Designing a minibinder against a phage tail protein

The starting design is a helical minibinder of 94 residues that rests mainly its third and fourth helices against a phage tail protein from a Caulobacteraceae bacterium. Every structure and binding effect described here is computed, not measured.

Target sequence: MNLASKILAIKLKEETMSVPEWDAIIGIREMNVEQRLRFAEDAKKWPAVAMVRLLITCAFDPETGKPLFEQAHHDSLLQQPGAVVDRIVTEICRISGLGTAESEAAEKN

Starting binder: PEEQFRAFIRYLRNSNLSKEELKEALVDFMGNYGKRAKEYAEDYLKYIDSLNLSDEEFKQRVIDYASVAQLFYGAYPGFDEEEEEEEEEEEEEQ

Computed backbone of the complex, before any changes:
Amino acid sequence: MNLASKILAIKLKEETMSVPEWDAIIGIREMNVEQRLRFAEDAKKWPAVAMVRLLITCAFDPETGKPLFEQAHHDSLLQQPGAVVDRIVTEICRISGLGTAESEAAEKN
Amino acid sequence: PEEQFRAFIRYLRNSNLSKEELKEALVDFMGNYGKRAKEYAEDYLKYIDSLNLSDEEFKQRVIDYASVAQLFYGAYPGFDEEEEEEEEEEEEEQ
């Protein structure tokens, strides 16, 4: 296996987190490059849509490994408490390295 | 607004604040972006406080929160104001 193939086989980070309001422990997964770029663009224009899309793409059921939410849940997710959604989105962004990248960019100037 | 976030993040990184000082600083800073933004920050602080993090880990998570908030460019959706599916405007090019 060459170096490129070894590098590309590396898996995205995953964590679990407790969400007491849902009486649940959910899985969260790091964004891939495409998802990160789309999220950054969406967050500038449509923050609530960006947050909900992130839940649909990066939250999973830790028992089954399958996505926790689907596109059909989009409108229902927009009705969830904002603080809960914000908390989960923050954790997905953290494991995706978005906090670190932004902090380092801020330091360079 | 982005410069404000960058300055605040730099302050957090370079200061030796206690856990309680970190909480106060984040809440006060986010309060500049509205009552809802302040409430979301308070919620996140309660969450990470429940995780029994070391002082160093707690500080990093406060910095992480501010860094993620910066991505939304100083605008948190108000609780009453949802920017659901806005009209398509980025395609209209022009």

Residues below are the binder's unless marked as the target's. On helix 3, Tyr40, Asp43, Tyr44 and Tyr47 follow the target helix running from Gly82 through Glu91. Helix 4 meets the same target helix with Arg61, Asp64, Tyr65 and Val68, and sets Phe72 against target Phe39, Ala43, Pro47 and Met51. Helix 1 reaches target Ser103 and Ala106. Each candidate is made from, and compared with, the working design, meaning the best so far.

1. What does R6K + Q70K do to the starting design? Result: Predicted binding is essentially unchanged, and the edits are not kept. On helix 4, Lys70 forms a salt bridge with target Glu102, which glutamine only grazed. On helix 1, Lys6 gives up arginine's contact with target Ala106, and the binder shifts. Gain and loss may offset each other.

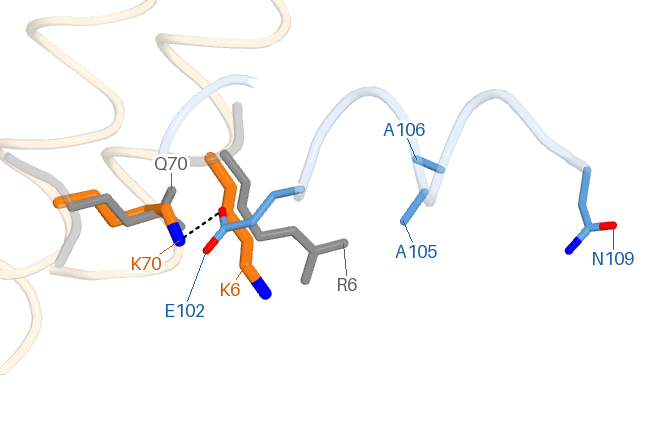
R6K + Q70K near target Glu102, Ala105, Ala106 and Asn109, with old side chains in gray, new ones in orange and target residues in blue. Each close-up shows one of several predicted models, with close polar atoms joined by dashes; a bond that most other predictions lack is treated as absent in the text.

2. How does Y40G + D64A + E90M fare? Result: The modelled interface deteriorates sharply, with no reliable placement of the binder. Tyr40 had covered target Gly82, Ala83 and Asp86, while Asp64 lay against target Arg94. Glycine removes the ring and tends to destabilize helices, making it a plausible cause. Glu90, on helix 5, had no lasting target contact.

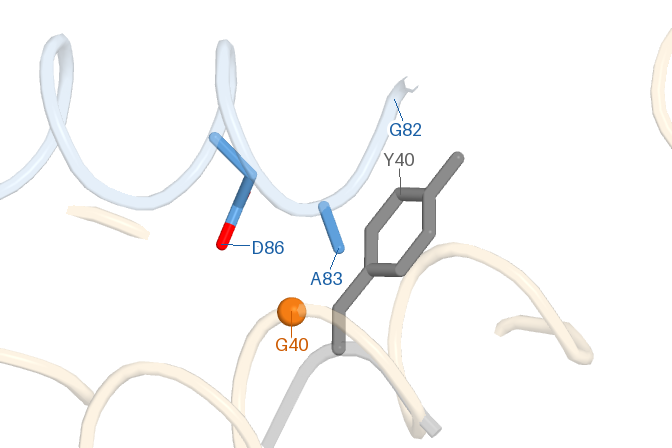
Y40G, laid onto the earlier design's pose, beside target Gly82, Ala83 and Asp86.

3. What follows from R61G + E84G? Result: Predicted binding is greatly reduced, and no dependable pose emerges. Arg61 had paired with target Glu91 and leaned on target Arg94 despite their like charges. Glu84 made no steady contact. Losing the salt bridge may matter, as may placing glycines in helices 4 and 5.

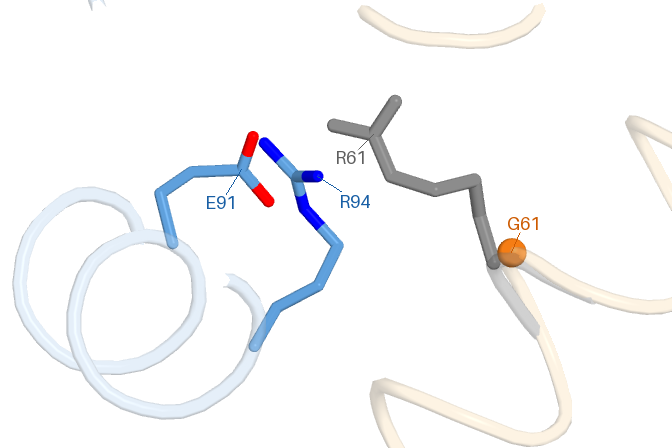
R61G, laid onto the earlier design's pose, with target Glu91 and Arg94.

4. What happens with Y44V + E90D? Result: The modelled interface deteriorates badly. Tyr44 lay across target Thr90 and Glu91, hydrogen bonding to the latter, whereas the short valine only brushes target Asp86 and Arg87. The binder moves, and Tyr65 loses its hydrogen bond to target Asp86. Position 90 stays clear of the target, so the missing ring is the likelier cause.

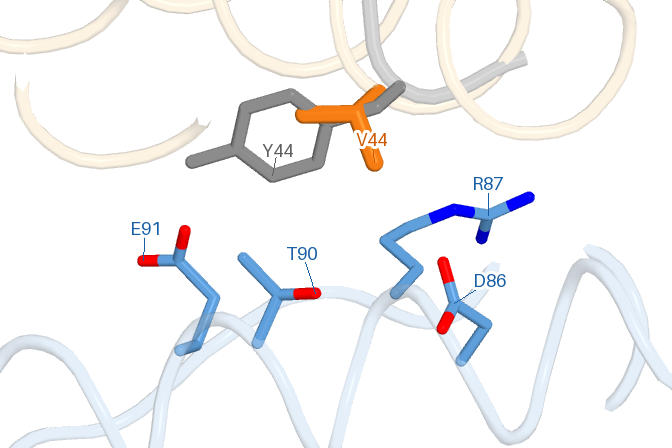
Y44V among target Asp86, Arg87, Thr90 and Glu91.

5. Does E86L + E90L make a difference? Result: Predicted binding is effectively unchanged, and the starting design stays. Glu86 only skimmed target Trp46, and neither leucine settles against the target. These helix 5 positions appear to contribute little to the interface.

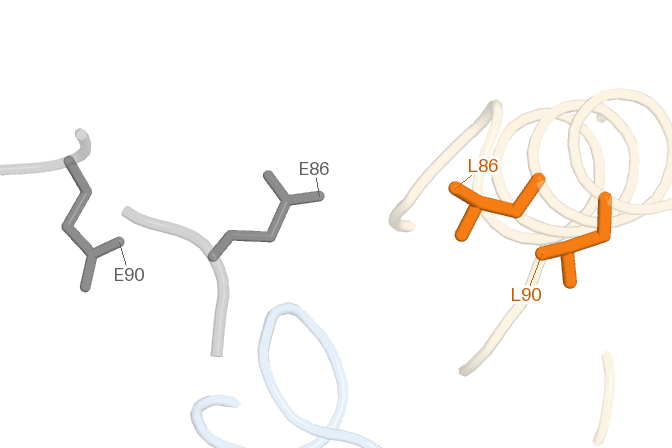
E86L + E90L, with the old binder laid onto the new pose and no target residue near enough to draw.

6. What is the effect of R6K + R13K + Y65K? Result: Predicted binding is improved, and this becomes the working design. Lys13 trades arginine's hydrogen bond to target Ser103 for a salt bridge with target Glu107. Where Tyr65 hydrogen bonded to target Asp86 and touched target Thr90, Lys65 forms a salt bridge with the first and a hydrogen bond with the second. Lys6 has only a faint contact with target Ala106. Matching lysines to acidic partners probably helps, though no single edit can be credited.

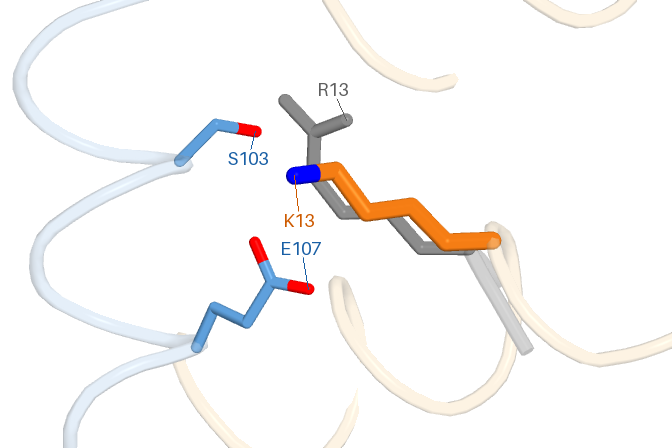
R13K with target Ser103 and Glu107.

7. How does the working design respond to D43Q + Y47N? Result: The modelled interface deteriorates severely. Gln43 escapes aspartate's like-charge approach to target Glu21 but forfeits the salt bridge to target Arg87. Tyr47 spanned target Met17, Arg87 and Glu91, while asparagine reaches only the arginine. The pose changes and Tyr44 no longer rests on target Glu91, suggesting that this end of helix 3 helps seat the binder.

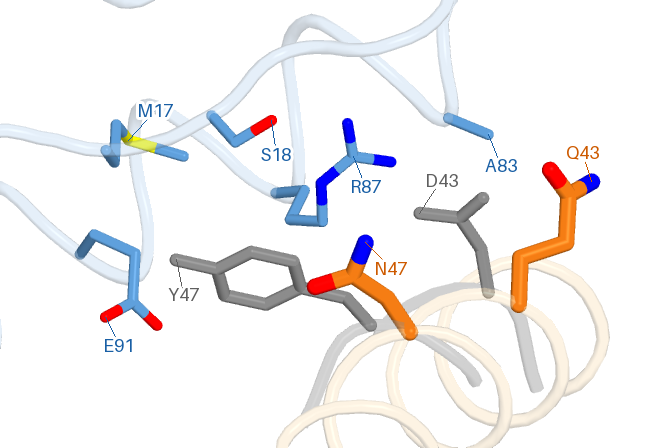
D43Q + Y47N near target Met17, Ser18, Ala83, Arg87 and Glu91.

8. What comes of R10N + D43F + A75M? Result: Predicted binding is reduced. Phe43 lies against target Glu21, Ala83, Val84 and Arg87, and Met75, in a loop, meets target Lys44 more fully than alanine did. However, the salt bridge to target Arg87 disappears, as do backbone hydrogen bonds from Arg10 to target Ala106 and Asn109 and from Ser67 to target Gly99. The added nonpolar contact apparently fails to repay these losses.

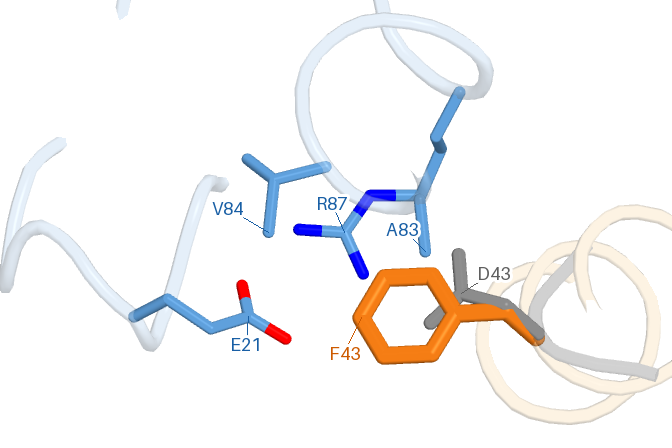
D43F beside target Glu21, Ala83, Val84 and Arg87.

9. What does F72Y + E86K bring? Result: Predicted binding is about unchanged, so the working design stands. Tyr72 gains a hydrogen bond to target Asp86 and keeps target Met51, but lets go of target Phe39, Ala43 and Pro47. Ser67 loses its backbone hydrogen bond to target Gly99, and Lys86 finds no steady partner. The exchange seems roughly even.

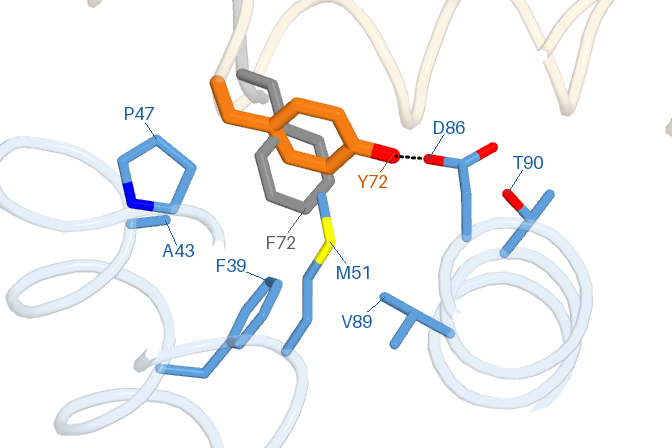
F72Y with target Phe39, Ala43, Pro47, Met51 and Asp86.

10. Where does Y40G + D64A + S67T lead? Result: The modelled interface deteriorates markedly. Ala64 still touches target Arg94, though without a complementary charge. Thr67 sits against target Leu98 and Gly99 but lacks serine's hydrogen bonds to target Gly99 and Ser103. Gly40 scarcely reaches target Asp86. Y40G + D64A also features in candidate 2, which casts suspicion on the pair without separating its members.

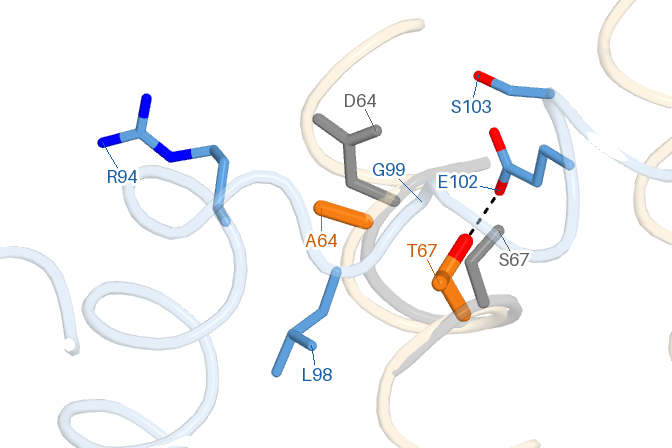
S67T + D64A near target Arg94, Leu98, Gly99, Glu102 and Ser103.

11. How does R10Q + Y44W + F72M compare? Result: Predicted binding is virtually unchanged, and nothing is carried forward. Trp44 lacks tyrosine's hydrogen bond but covers target Arg87, Thr90 and Glu91, and Tyr47 now hydrogen bonds to that glutamate. Met72 retains target Phe39 and Met51, exchanging target Ala43 and Pro47 for Val89. Gln10 drops arginine's backbone hydrogen bonds, so these look dispensable here. Set beside Y44V, this suggests that position 44 needs a large ring more than a hydroxyl.

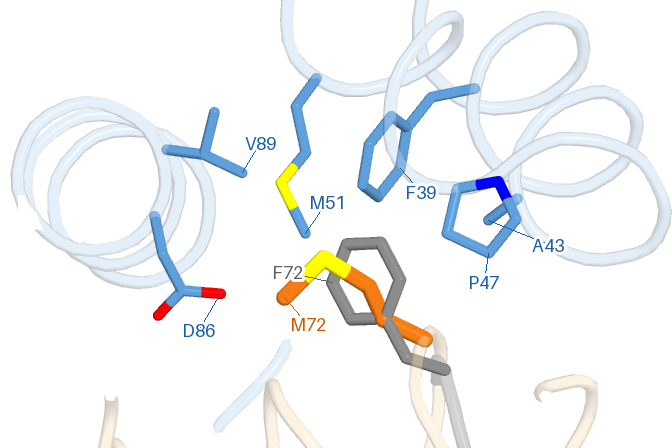
F72M with target Phe39, Ala43, Pro47, Met51 and Val89.

12. What does V68I + F72L do on helix 4? Result: The modelled interface improves, making this the new working design. Ile68 keeps valine's contacts with target Thr90 and Cys93 and extends to target Arg94 and Gly99. Leu72 holds target Phe39 and Met51 while releasing target Ala43 and Pro47. Elsewhere, Phe5 settles onto target Glu102 and Ala106, and Tyr73 hydrogen bonds to target Asp86. Redistributing nonpolar bulk may let the binder fit more closely, but neither edit is tested alone.

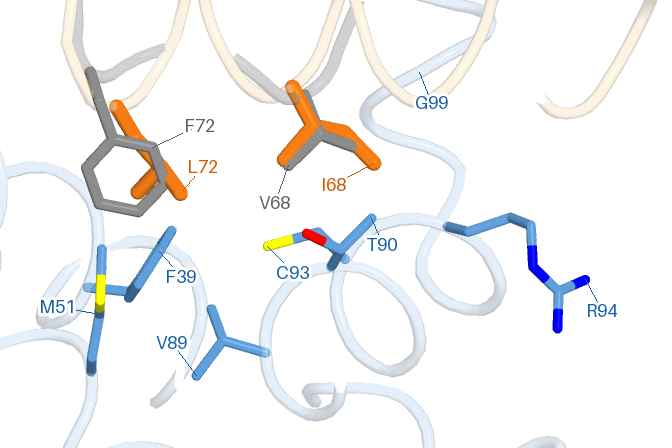
V68I + F72L among target Phe39, Met51, Thr90, Cys93, Arg94 and Gly99.

13. What happens under I68R + Y76M? Result: Predicted binding is reduced by a wide margin. Arg68 hydrogen bonds to target Thr100 and the backbone of target Cys93 and Leu98, but abandons isoleucine's contacts with target Thr90, Arg94 and Gly99. In the loop, Tyr76 rested on target Lys45 and Pro47, whereas methionine merely grazes target Lys44. The binder shifts, and Phe5 and Ile9 lose contacts. A long, charged side chain may fit poorly where a compact, nonpolar one sat.

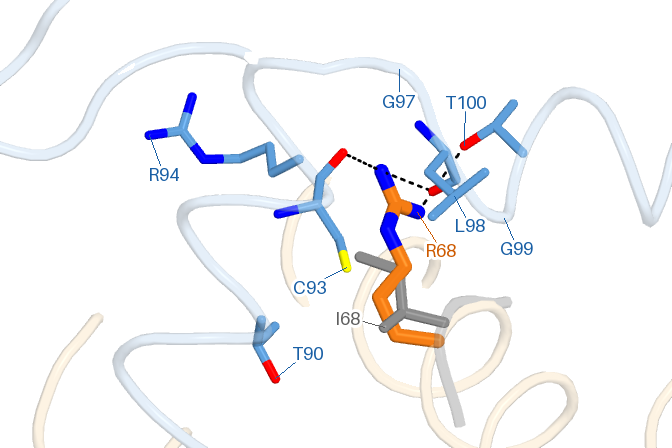
I68R with target Thr90, Cys93, Arg94, Leu98, Gly99 and Thr100.

14. How does I9K + K13R + L71M perform? Result: The modelled interface deteriorates. Lys9 leaves target Ser103 and Ala106 for Glu102, and Arg13 touches target Ala106 instead of pairing with target Glu107. Met71 keeps target Leu98 and swaps target Glu102 for Phe39. Asp64, Leu72 and Tyr73 gain contacts, but Phe5 and Lys6 lose theirs, so a looser helix 1 is a reasonable explanation.

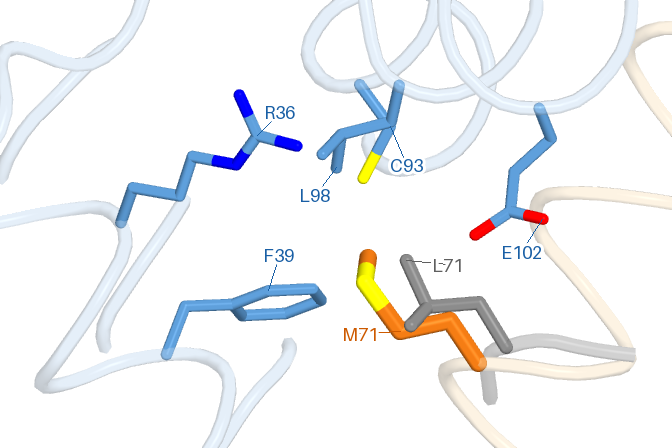
L71M beside target Arg36, Phe39, Cys93, Leu98 and Glu102.

15. What is the outcome of Y40E + K65R + I68V? Result: Predicted binding is strongly reduced. Arg65 preserves lysine's interactions with target Asp86 and Thr90. Val68 withdraws from target Arg94 and Gly99, although earlier working designs tolerated valine. Glu40 loses target Gly82 and puts a negative charge beside target Asp86, while Tyr44 slips off target Glu91. The lost ring and charge repulsion at position 40 are the leading suspects.

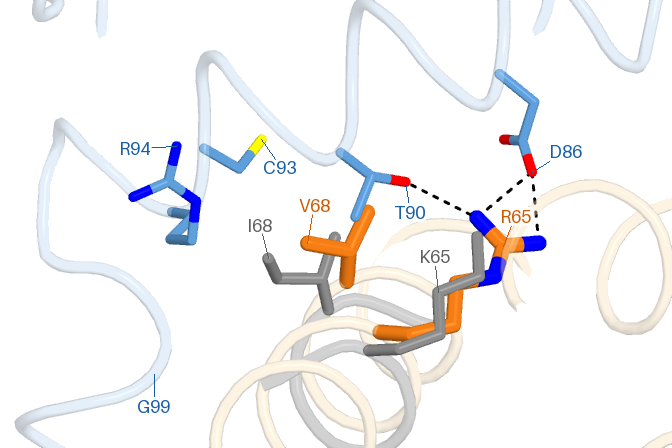
I68V + K65R with target Asp86, Thr90, Cys93, Arg94 and Gly99.

16. What does Y40V + Y47H + K65Y produce? Result: The modelled interface deteriorates greatly. Of the tyrosines' former partners, Val40 keeps only target Asp86 and His47 only target Arg87. Tyr65 loses lysine's salt bridge and hydrogen bond, hardly reaching target Thr90. The binder moves, and Phe5 and Lys6 lose their contacts. Smaller side chains probably leave helix 3 too little surface to rest on.

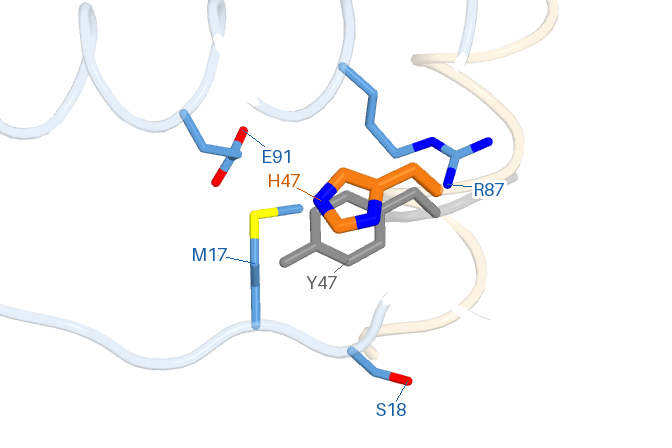
Y47H near target Met17, Ser18, Arg87 and Glu91.

17. How does K65E + L71Q + Y76F turn out? Result: Predicted binding is drastically reduced, and the binder cannot be placed with confidence. Glu65 would face target Asp86 with a like charge where lysine made a salt bridge. Gln71 would bring a polar group to leucine's site on target Leu98 and Glu102. Phe76 retains the ring that lay on target Lys45 and Pro47, so the other edits seem likelier causes.

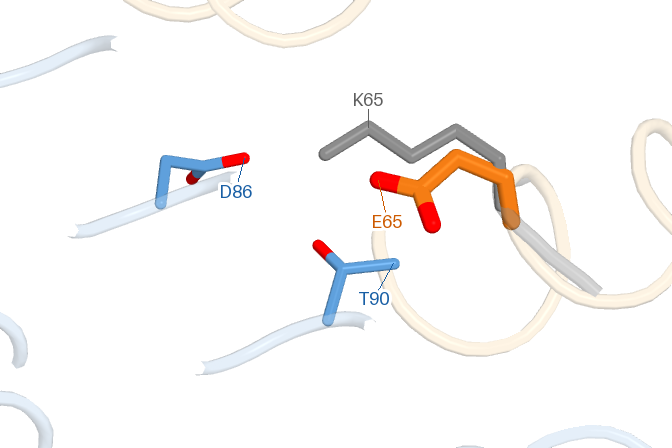
K65E, laid onto the earlier design's pose, with target Asp86 and Thr90.

The best design overall is candidate 12, carrying R6K + R13K + Y65K + V68I + F72L. Its modelled interface is confident, and its predicted binding is improved over the start.

Final binder: PEEQFKAFIRYLKNSNLSKEELKEALVDFMGNYGKRAKEYAEDYLKYIDSLNLSDEEFKQRVIDKASIAQLLYGAYPGFDEEEEEEEEEEEEEQ

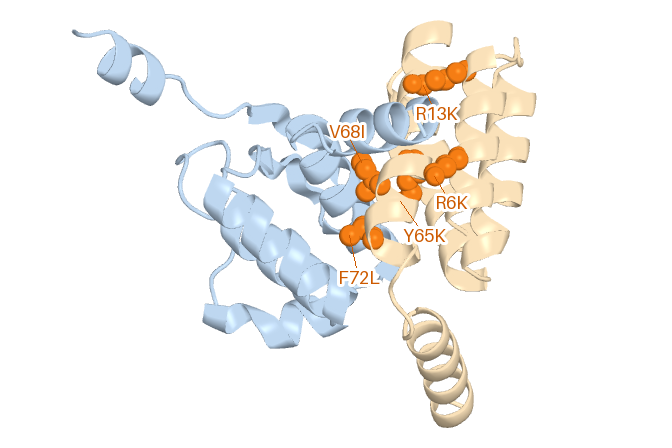
The whole final complex, with the target pale blue, the binder pale orange and side chains that differ from the start as orange spheres.

What does this target want from a binder? Because the edits come in groups, the lessons for single positions are inferences. The predictions favor large aromatic side chains along helix 3: tyrosine at 40 over target Gly82, Ala83 and Asp86, tyrosine or tryptophan at 44 over target Thr90 and Glu91, and tyrosine at 47 reaching target Met17 and Arg87. They also favor complementary charges, with Lys13, Asp43, Arg61 and Lys65 facing target Glu107, Arg87, Glu91 and Asp86 respectively.

On helix 4, the preferred combination is Ile68 against target Cys93, Leu71 against target Leu98, and Leu72 against target Phe39 and Met51, though position 72 accepts several bulky side chains. Phe5, Ile9, Asp64, Ser67 and Tyr76 make supporting contacts worth preserving, while positions 86 and 90 offer little. The predictions argue against shrinking the helix 3 rings, putting glycine in the contacting helices, placing acidic side chains beside target Asp86, or introducing charge at the nonpolar positions 9 and 68.